How does an antibody grip a surface crowded with arginine? Each arginine offers a positive tip that attracts carboxylates and a hydrocarbon stem that can lie against nonpolar groups, but it is flexible and costly to strip of water. This site, on a LysR family transcriptional regulator from Enterobacteriaceae, spreads its arginines over helices, a strand and a loop, mostly among small polar residues.

The target sequence is: MVLLMLSEILNGNGMRHDFNDYVVFMAVAQECSFSRTAVRLGISASTLSHTIRRLEERVGMPLLMRTTRRVAVTEAGKQLLLTLEPGLARIEAGVTAL

The starting antibody Fv is: VH: DVQLQESGPSLVKPSQTLSLTCSVTGDSIADNGWSWIRKFPGNRLEYMGYVDISGSTYYNPSLKSRISITRDTSKNQYYLDLNSVTTEDTATYYCANEDLDYWGQGTLVTVSA VL: DIVLTQSPATLSVTPGNSVSLSCRASQSIKDELHWYQQKSHESPRLLIKFAKFLHSGIPSRFSGSGSGTDFTLSINSVETEDFGMYFCQQSETDPLTFGGGTKLEIK

Antibody residues are always marked heavy or light and are numbered sequentially along each chain; all other residues belong to the target. Every structure and binding effect here comes from computation, with nothing measured.

What verdict would you give heavy p.Asp27Gly with light p.Leu96Met? Neutral; predicted binding is flat, and the starting design remains the running best. Heavy Asp27, in CDR-H1, hydrogen-bonds to the target's Ser46 and His50, and glycine gives that up. Light Met96 lies against Arg69 as leucine does. The lost bonds may be worth little, unless the methionine compensates.

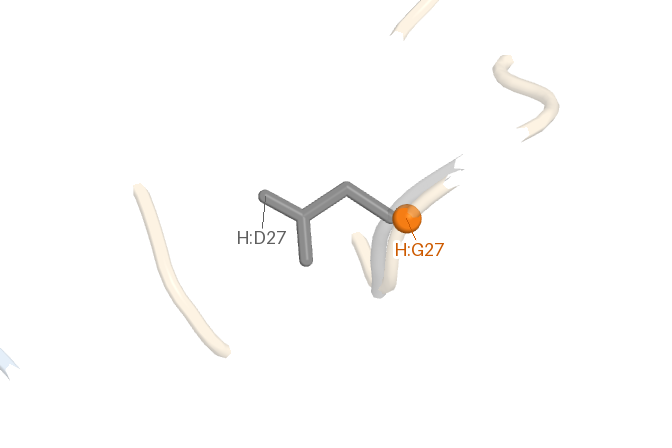
Heavy p.Asp27Gly is shown with the old binder laid onto the new pose, old side chain gray and new orange, with no target residue (blue in other close-ups) near enough to draw. In every panel, a dashed line is a polar contact in that particular model; a bond that most other predictions lack is treated as absent in the text.

Do heavy p.Asp27Asn, heavy p.Asn32Gln and light p.Asp31Asn compromise binding? Yes, predicted binding is severely compromised. No reliable pose emerges, so only the old contacts can be read. Light Asp31 forms a salt bridge with Arg36 that a neutral amide cannot replace, a plausible cause, though the heavy edits beside the Ser46 to His50 stretch may contribute.

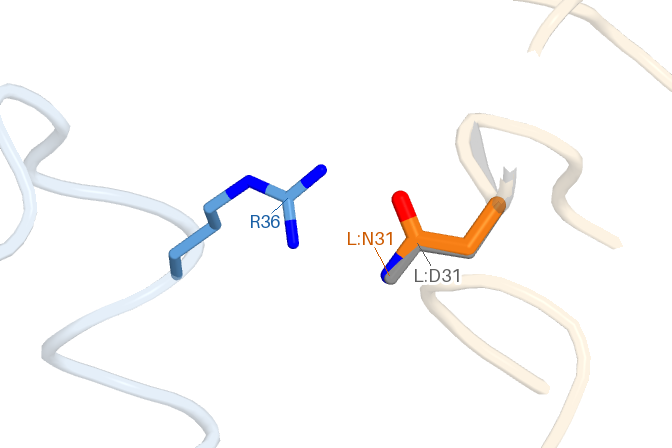
Light p.Asp31Asn is shown with Arg36, using the earlier design's pose.

Plainly, do light p.Phe53Asn and light p.Glu92Trp help or harm binding? They help, by prediction, and both enter the running best. Light Asn53 still rests on Val39, and the framework residue light Lys49 now joins it, perhaps given room by the smaller side chain. Light position 92 has no lasting target contact before or after, so the contacts leave its role unexplained.

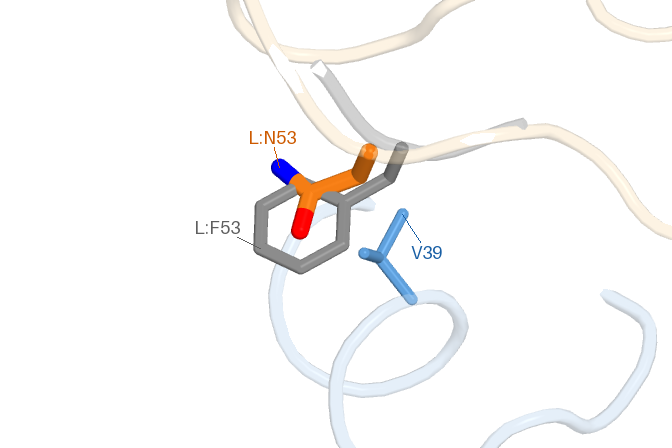
Light p.Phe53Asn is shown beside Val39.

Would you keep or drop a candidate with heavy p.Ile53Lys and light p.Asn53Trp? Drop it; modelled binding suffers. Heavy Ile53 grazes Arg66, whereas lysine finds no stable partner, possibly because like charges repel. Light Trp53 only maintains the existing contact with Val39, and heavy Asp31 loses its backbone hydrogen bond to Ser49.

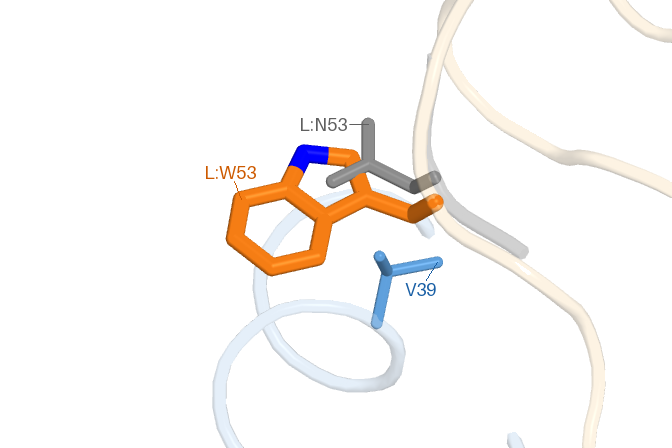
Light p.Asn53Trp is shown beside Val39.

What is your verdict on light p.Lys49Gln with light p.Phe50Ser? Very unfavourable; predicted binding falls steeply, and the complex cannot be placed with confidence. In the running best, light Phe50 covers Ser35, Arg36 and Val39, with light Lys49 also against Val39. Serine is probably too small to replace that ring, although the edits are not tested apart.

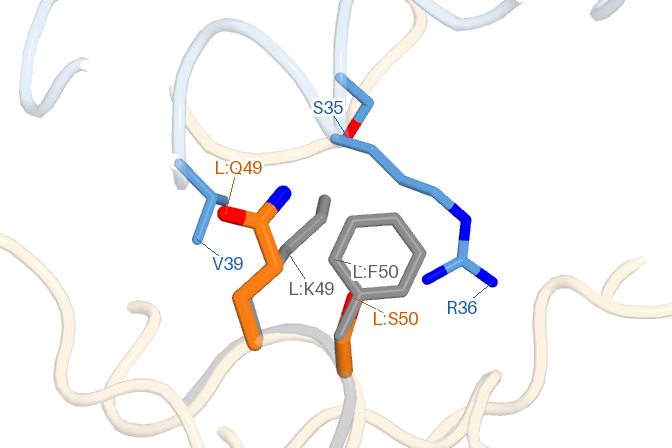
Light p.Phe50Ser and light p.Lys49Gln are shown on the earlier pose with Ser35, Arg36 and Val39.

Is binding compromised by heavy p.Tyr50Arg with light p.Glu32Phe? Yes, badly, in the prediction, and no dependable pose results. The edits remove the heavy Tyr50 ring from Thr68 and Arg69 and the light Glu32 salt bridge from Arg36. Once again, losing an acid at Arg36 accompanies a large setback, which suggests that this arginine needs its countercharges.

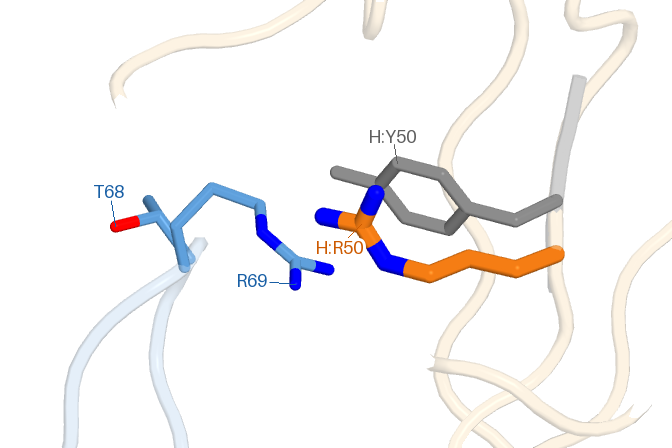
Heavy p.Tyr50Arg is shown with Thr68 and Arg69.

Do heavy p.Asp27Gln, heavy p.Asp31Glu and heavy p.Glu98Ser help or harm? They harm computed binding. Heavy Gln27 lets go of Ser46 and His50. Heavy Glu31 keeps the salt bridge to Arg53 but loses the backbone bond to Ser49 and the contact with His50, so charge pairing alone seems insufficient there. Heavy Ser98, like the glutamate, only skims Arg69, but it removes a negative charge near a positive surface.

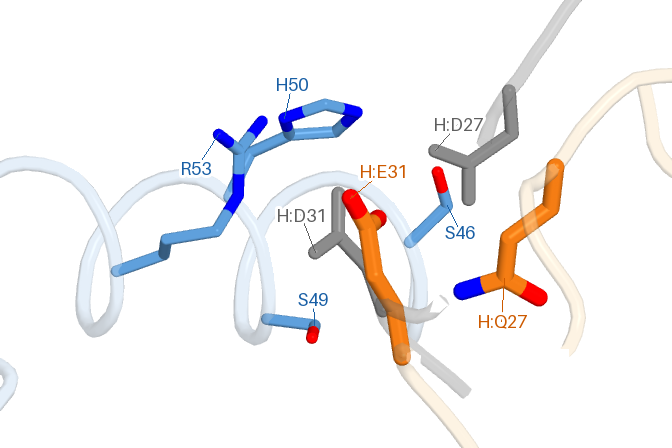
Heavy p.Asp31Glu and heavy p.Asp27Gln are shown with Ser46, Ser49, His50 and Arg53.

Would you keep heavy p.Tyr50Arg with light p.Leu96Gln, or drop them? Either way; predicted binding hardly shifts, so the running best stands. Heavy Arg50 lies against Arg69 despite their shared charge, while light Gln96 largely withdraws from it. Heavy Asp52 gains a hydrogen bond to the Thr68 backbone, perhaps offsetting these costs. Since the arginine is tolerated here, light p.Glu32Phe becomes the likelier cause of the earlier collapse.

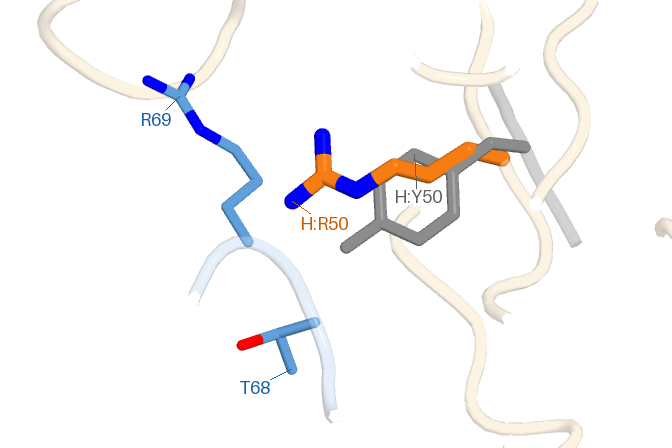
Heavy p.Tyr50Arg is shown in this candidate beside Thr68 and Arg69.

How would you judge heavy p.Asp27Tyr, heavy p.Ile53Phe and light p.Asp94Asn? Unfavourable; expected binding goes down. Heavy Tyr27 trades the old hydrogen bonds for one to Ser49 and lies across Ser46 and Ser49, while heavy Phe53 settles on Met65 and Arg66. Light Asn94, however, gives up a salt bridge to Arg69, a loss that may outweigh the added packing.

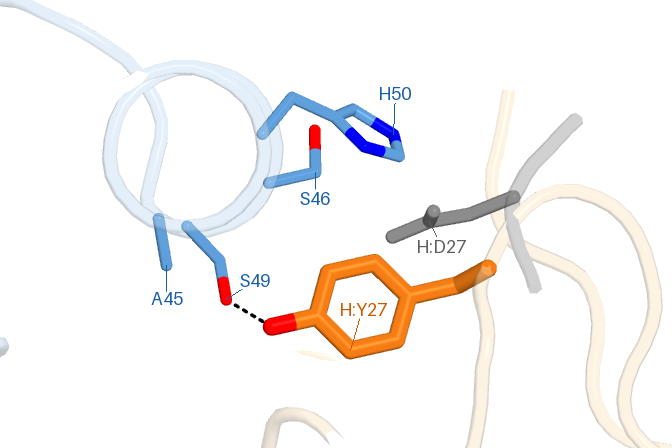
Heavy p.Asp27Tyr is shown with Ala45, Ser46, Ser49 and His50.

Does heavy p.Asp31Ile with heavy p.Tyr50Arg compromise binding? It doesn't; it strengthens predicted binding, and both edits are carried forward. Heavy Ile31 surrenders the Arg53 salt bridge but keeps the backbone bond to Ser49 and fits against Ser49, His50 and Arg53. Nonpolar contact may suit this helix face better than an ion pair. Heavy Arg50 again touches Arg69 without the tyrosine's packing on Thr68, and neither edit is tested alone.

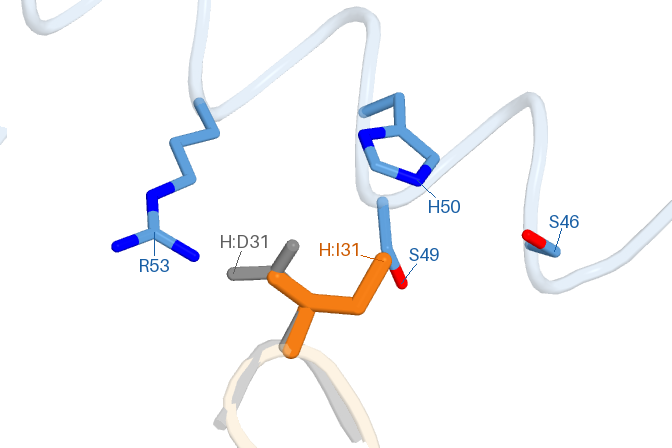
Heavy p.Asp31Ile is shown with Ser46, Ser49, His50 and Arg53.

Do light p.Ser91Arg and light p.Asp94Met help or harm? They greatly harm predicted binding, leaving no trustworthy pose. Both original CDR-L3 residues hold Arg69, light Ser91 through a backbone hydrogen bond and light Asp94 through a salt bridge. Removing the acid while adding a bulky cation probably makes this pocket inhospitable to arginine.

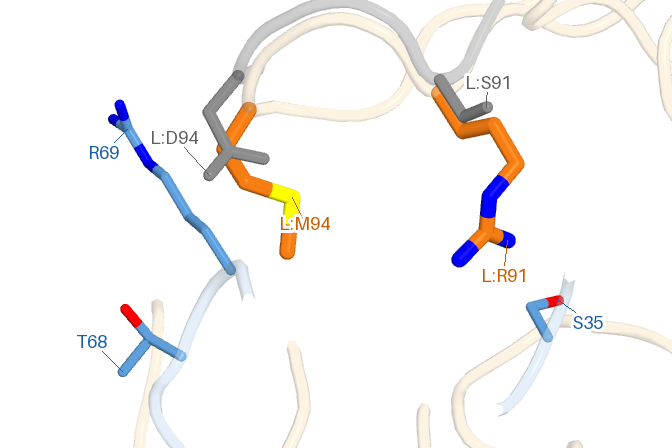
Light p.Asp94Met and light p.Ser91Arg are shown on the earlier pose with Ser35, Thr68 and Arg69.

Would you keep or drop heavy p.Asp99Trp with light p.Asp31Tyr? Drop them; modelled binding suffers greatly. The salt bridges from heavy Asp99 to Arg66 and from light Asp31 to Arg36 disappear, and the antibody docks differently, with heavy Trp99 against Ser49 and Arg53 and light Tyr31 unengaged. These acids may help set the orientation.

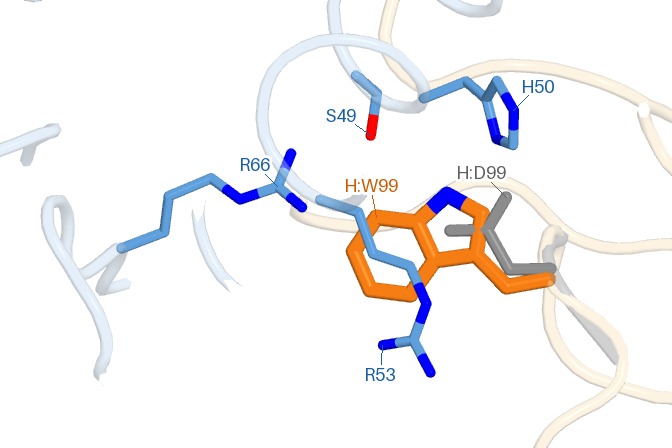
Heavy p.Asp99Trp is shown with Ser49, His50, Arg53 and Arg66, the old binder laid onto the new pose.

What verdict would you give heavy p.Ile31Met with heavy p.Ile53Lys? Unfavourable; computed binding goes down. Heavy Met31 touches the same residues as isoleucine but loses the backbone bond to Ser49. Heavy Lys53 again abandons Arg66, consistent with repulsion. The earlier lysine candidate shows both losses too, so their effects remain entangled.

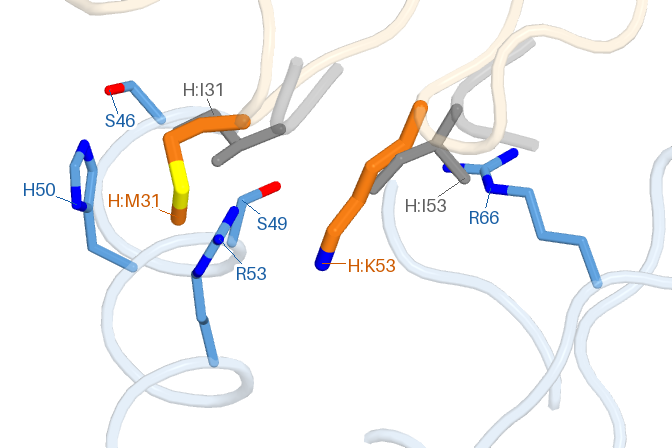
Heavy p.Ile31Met and heavy p.Ile53Lys are shown with Ser46, Ser49, His50, Arg53 and Arg66.

Do heavy p.Asp52Tyr, light p.Ser91Ile and light p.Leu96Ile compromise binding? Yes, predicted binding is compromised. Heavy Tyr52 spreads over Thr67, Thr68 and Arg69, bonding to the backbone of Arg69 instead of Thr68. The edited light positions keep their contacts, and light Lys49 gains a hydrogen bond to Ser35. Heavy Glu98 loses its salt bridge to Arg66, possibly the price of accommodating the ring.

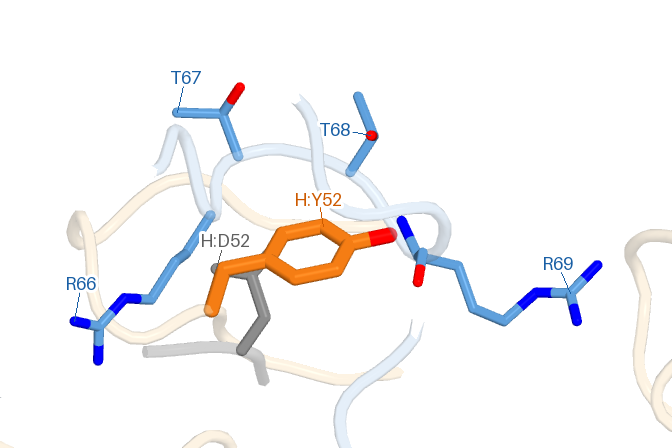
Heavy p.Asp52Tyr is shown with Arg66, Thr67, Thr68 and Arg69.

Plainly, do heavy p.Asn32Gln, heavy p.Asp52Ile and heavy p.Ile53Asp help or harm? They help modelled binding, and this candidate becomes the running best. In CDR-H2, acid and hydrocarbon swap places: heavy Ile52 lies along Arg66, Thr67 and Thr68, while heavy Asp53 replaces packing on Arg66 with a salt bridge. Heavy Arg50 stops pressing on Arg69 and takes over the bond to the Thr68 backbone, and heavy Tyr58 meets Thr68. This closer chemical match apparently outweighs the hydrogen bond to Ser49 that heavy Gln32 gives up.

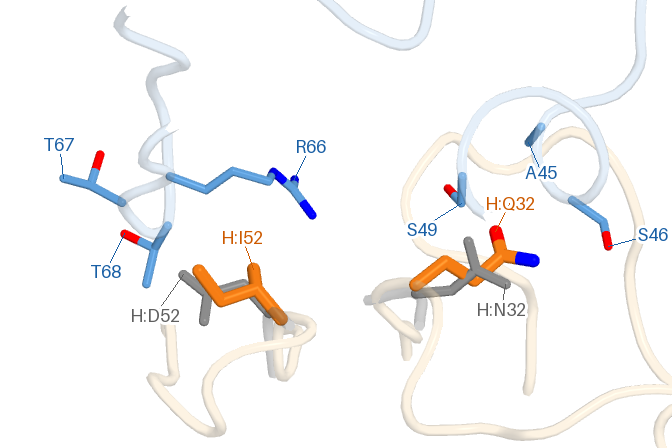
Heavy p.Asp52Ile and heavy p.Asn32Gln are shown with Ala45, Ser46, Ser49, Arg66, Thr67 and Thr68.

Would you keep or drop heavy p.Gly33Tyr, heavy p.Asp53Thr and heavy p.Tyr58Leu? Drop them; expected binding suffers. Heavy Tyr33 adds packing on Arg66 and a bond to the Thr67 backbone, and heavy Leu58 reaches Arg69 as well as Thr68. Yet heavy Thr53 cannot form the salt bridge, heavy Ile52 slips off Arg66, and light Lys49 leaves Val39. A ring seems a poor substitute for the previous hold on Arg66.

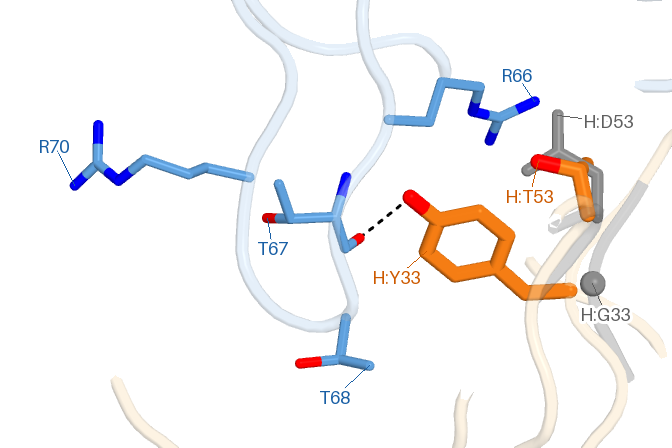
Heavy p.Gly33Tyr and heavy p.Asp53Thr are shown with Arg66, Thr67, Thr68 and Arg70.

What is your verdict on heavy p.Arg50Ser with heavy p.Ile52Val? Unfavourable; predicted binding declines. Heavy Ser50 removes the like charge near Arg69 but also the bond to the Thr68 backbone, and the shorter heavy Val52 reaches only Thr68. Light Leu96 gains contact with Arg69, while light Ser91 and light Trp92 lose their backbone bonds to it. The larger side chains may hold this target loop in position for the light chain.

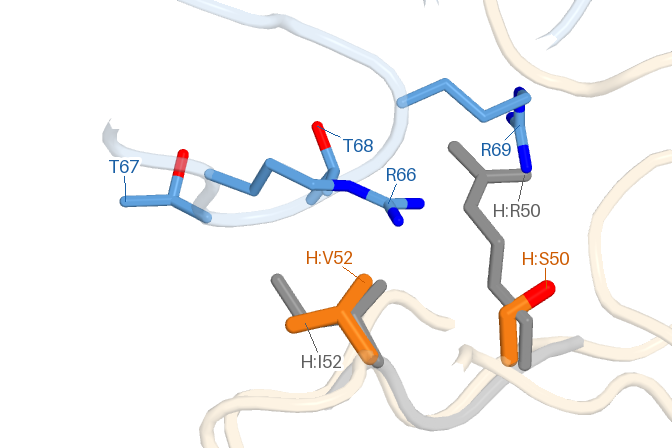
Heavy p.Ile52Val and heavy p.Arg50Ser are shown with Arg66, Thr67, Thr68 and Arg69.

The best design overall carries p.Asp31Ile, p.Asn32Gln, p.Tyr50Arg, p.Asp52Ile and p.Ile53Asp in the heavy chain, and p.Phe53Asn and p.Glu92Trp in the light chain. It is predicted to bind far better than the start, with a confidently modelled interface.

Its sequence is: VH: DVQLQESGPSLVKPSQTLSLTCSVTGDSIAIQGWSWIRKFPGNRLEYMGRVIDSGSTYYNPSLKSRISITRDTSKNQYYLDLNSVTTEDTATYYCANEDLDYWGQGTLVTVSA VL: DIVLTQSPATLSVTPGNSVSLSCRASQSIKDELHWYQQKSHESPRLLIKFAKNLHSGIPSRFSGSGSGTDFTLSINSVETEDFGMYFCQQSWTDPLTFGGGTKLEIK

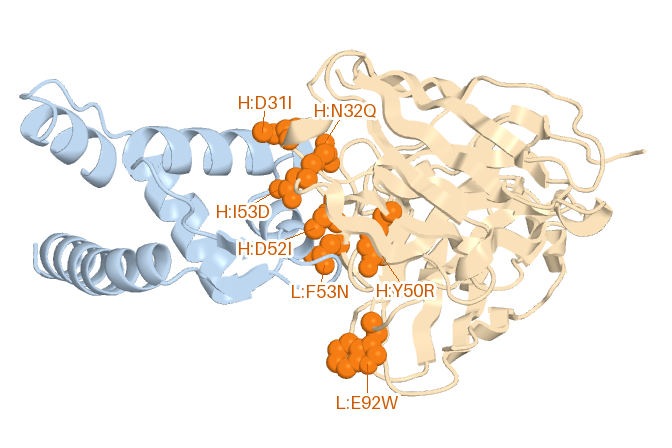
The whole final complex is shown with the target pale blue, the binder pale orange and the side chains that differ from the start as orange spheres.

What does this target want from a binder? Because the edits come in groups, each preference is an inference. The predictions favour acids at light 31 and 32 for Arg36, and at heavy 53 and 98 for Arg66. They favour an aromatic ring at light 50 across Ser35, Arg36 and Val39, flanked by light Lys49 and a modest side chain such as light Asn53. Isoleucine suits heavy 31, where it covers the helix and preserves the backbone bond to Ser49, and heavy 52, where it follows Arg66 to Thr68. Heavy Arg50 and heavy Tyr58 hold Thr68, while backbone bonds from light 91 and 92 hold Arg69.

The predictions disfavour removing the acids that face Arg36 and Arg66, placing lysine at heavy 53 or arginine at light 91, and shrinking light Phe50 or the pair of heavy Arg50 and heavy Ile52. Light Asp94 and heavy Asp99 also look worth keeping, although their salt bridges do not feature in the final model. Above all, they caution against bulky rings that add contact while costing Arg36, Arg66 or Arg69 an acidic partner.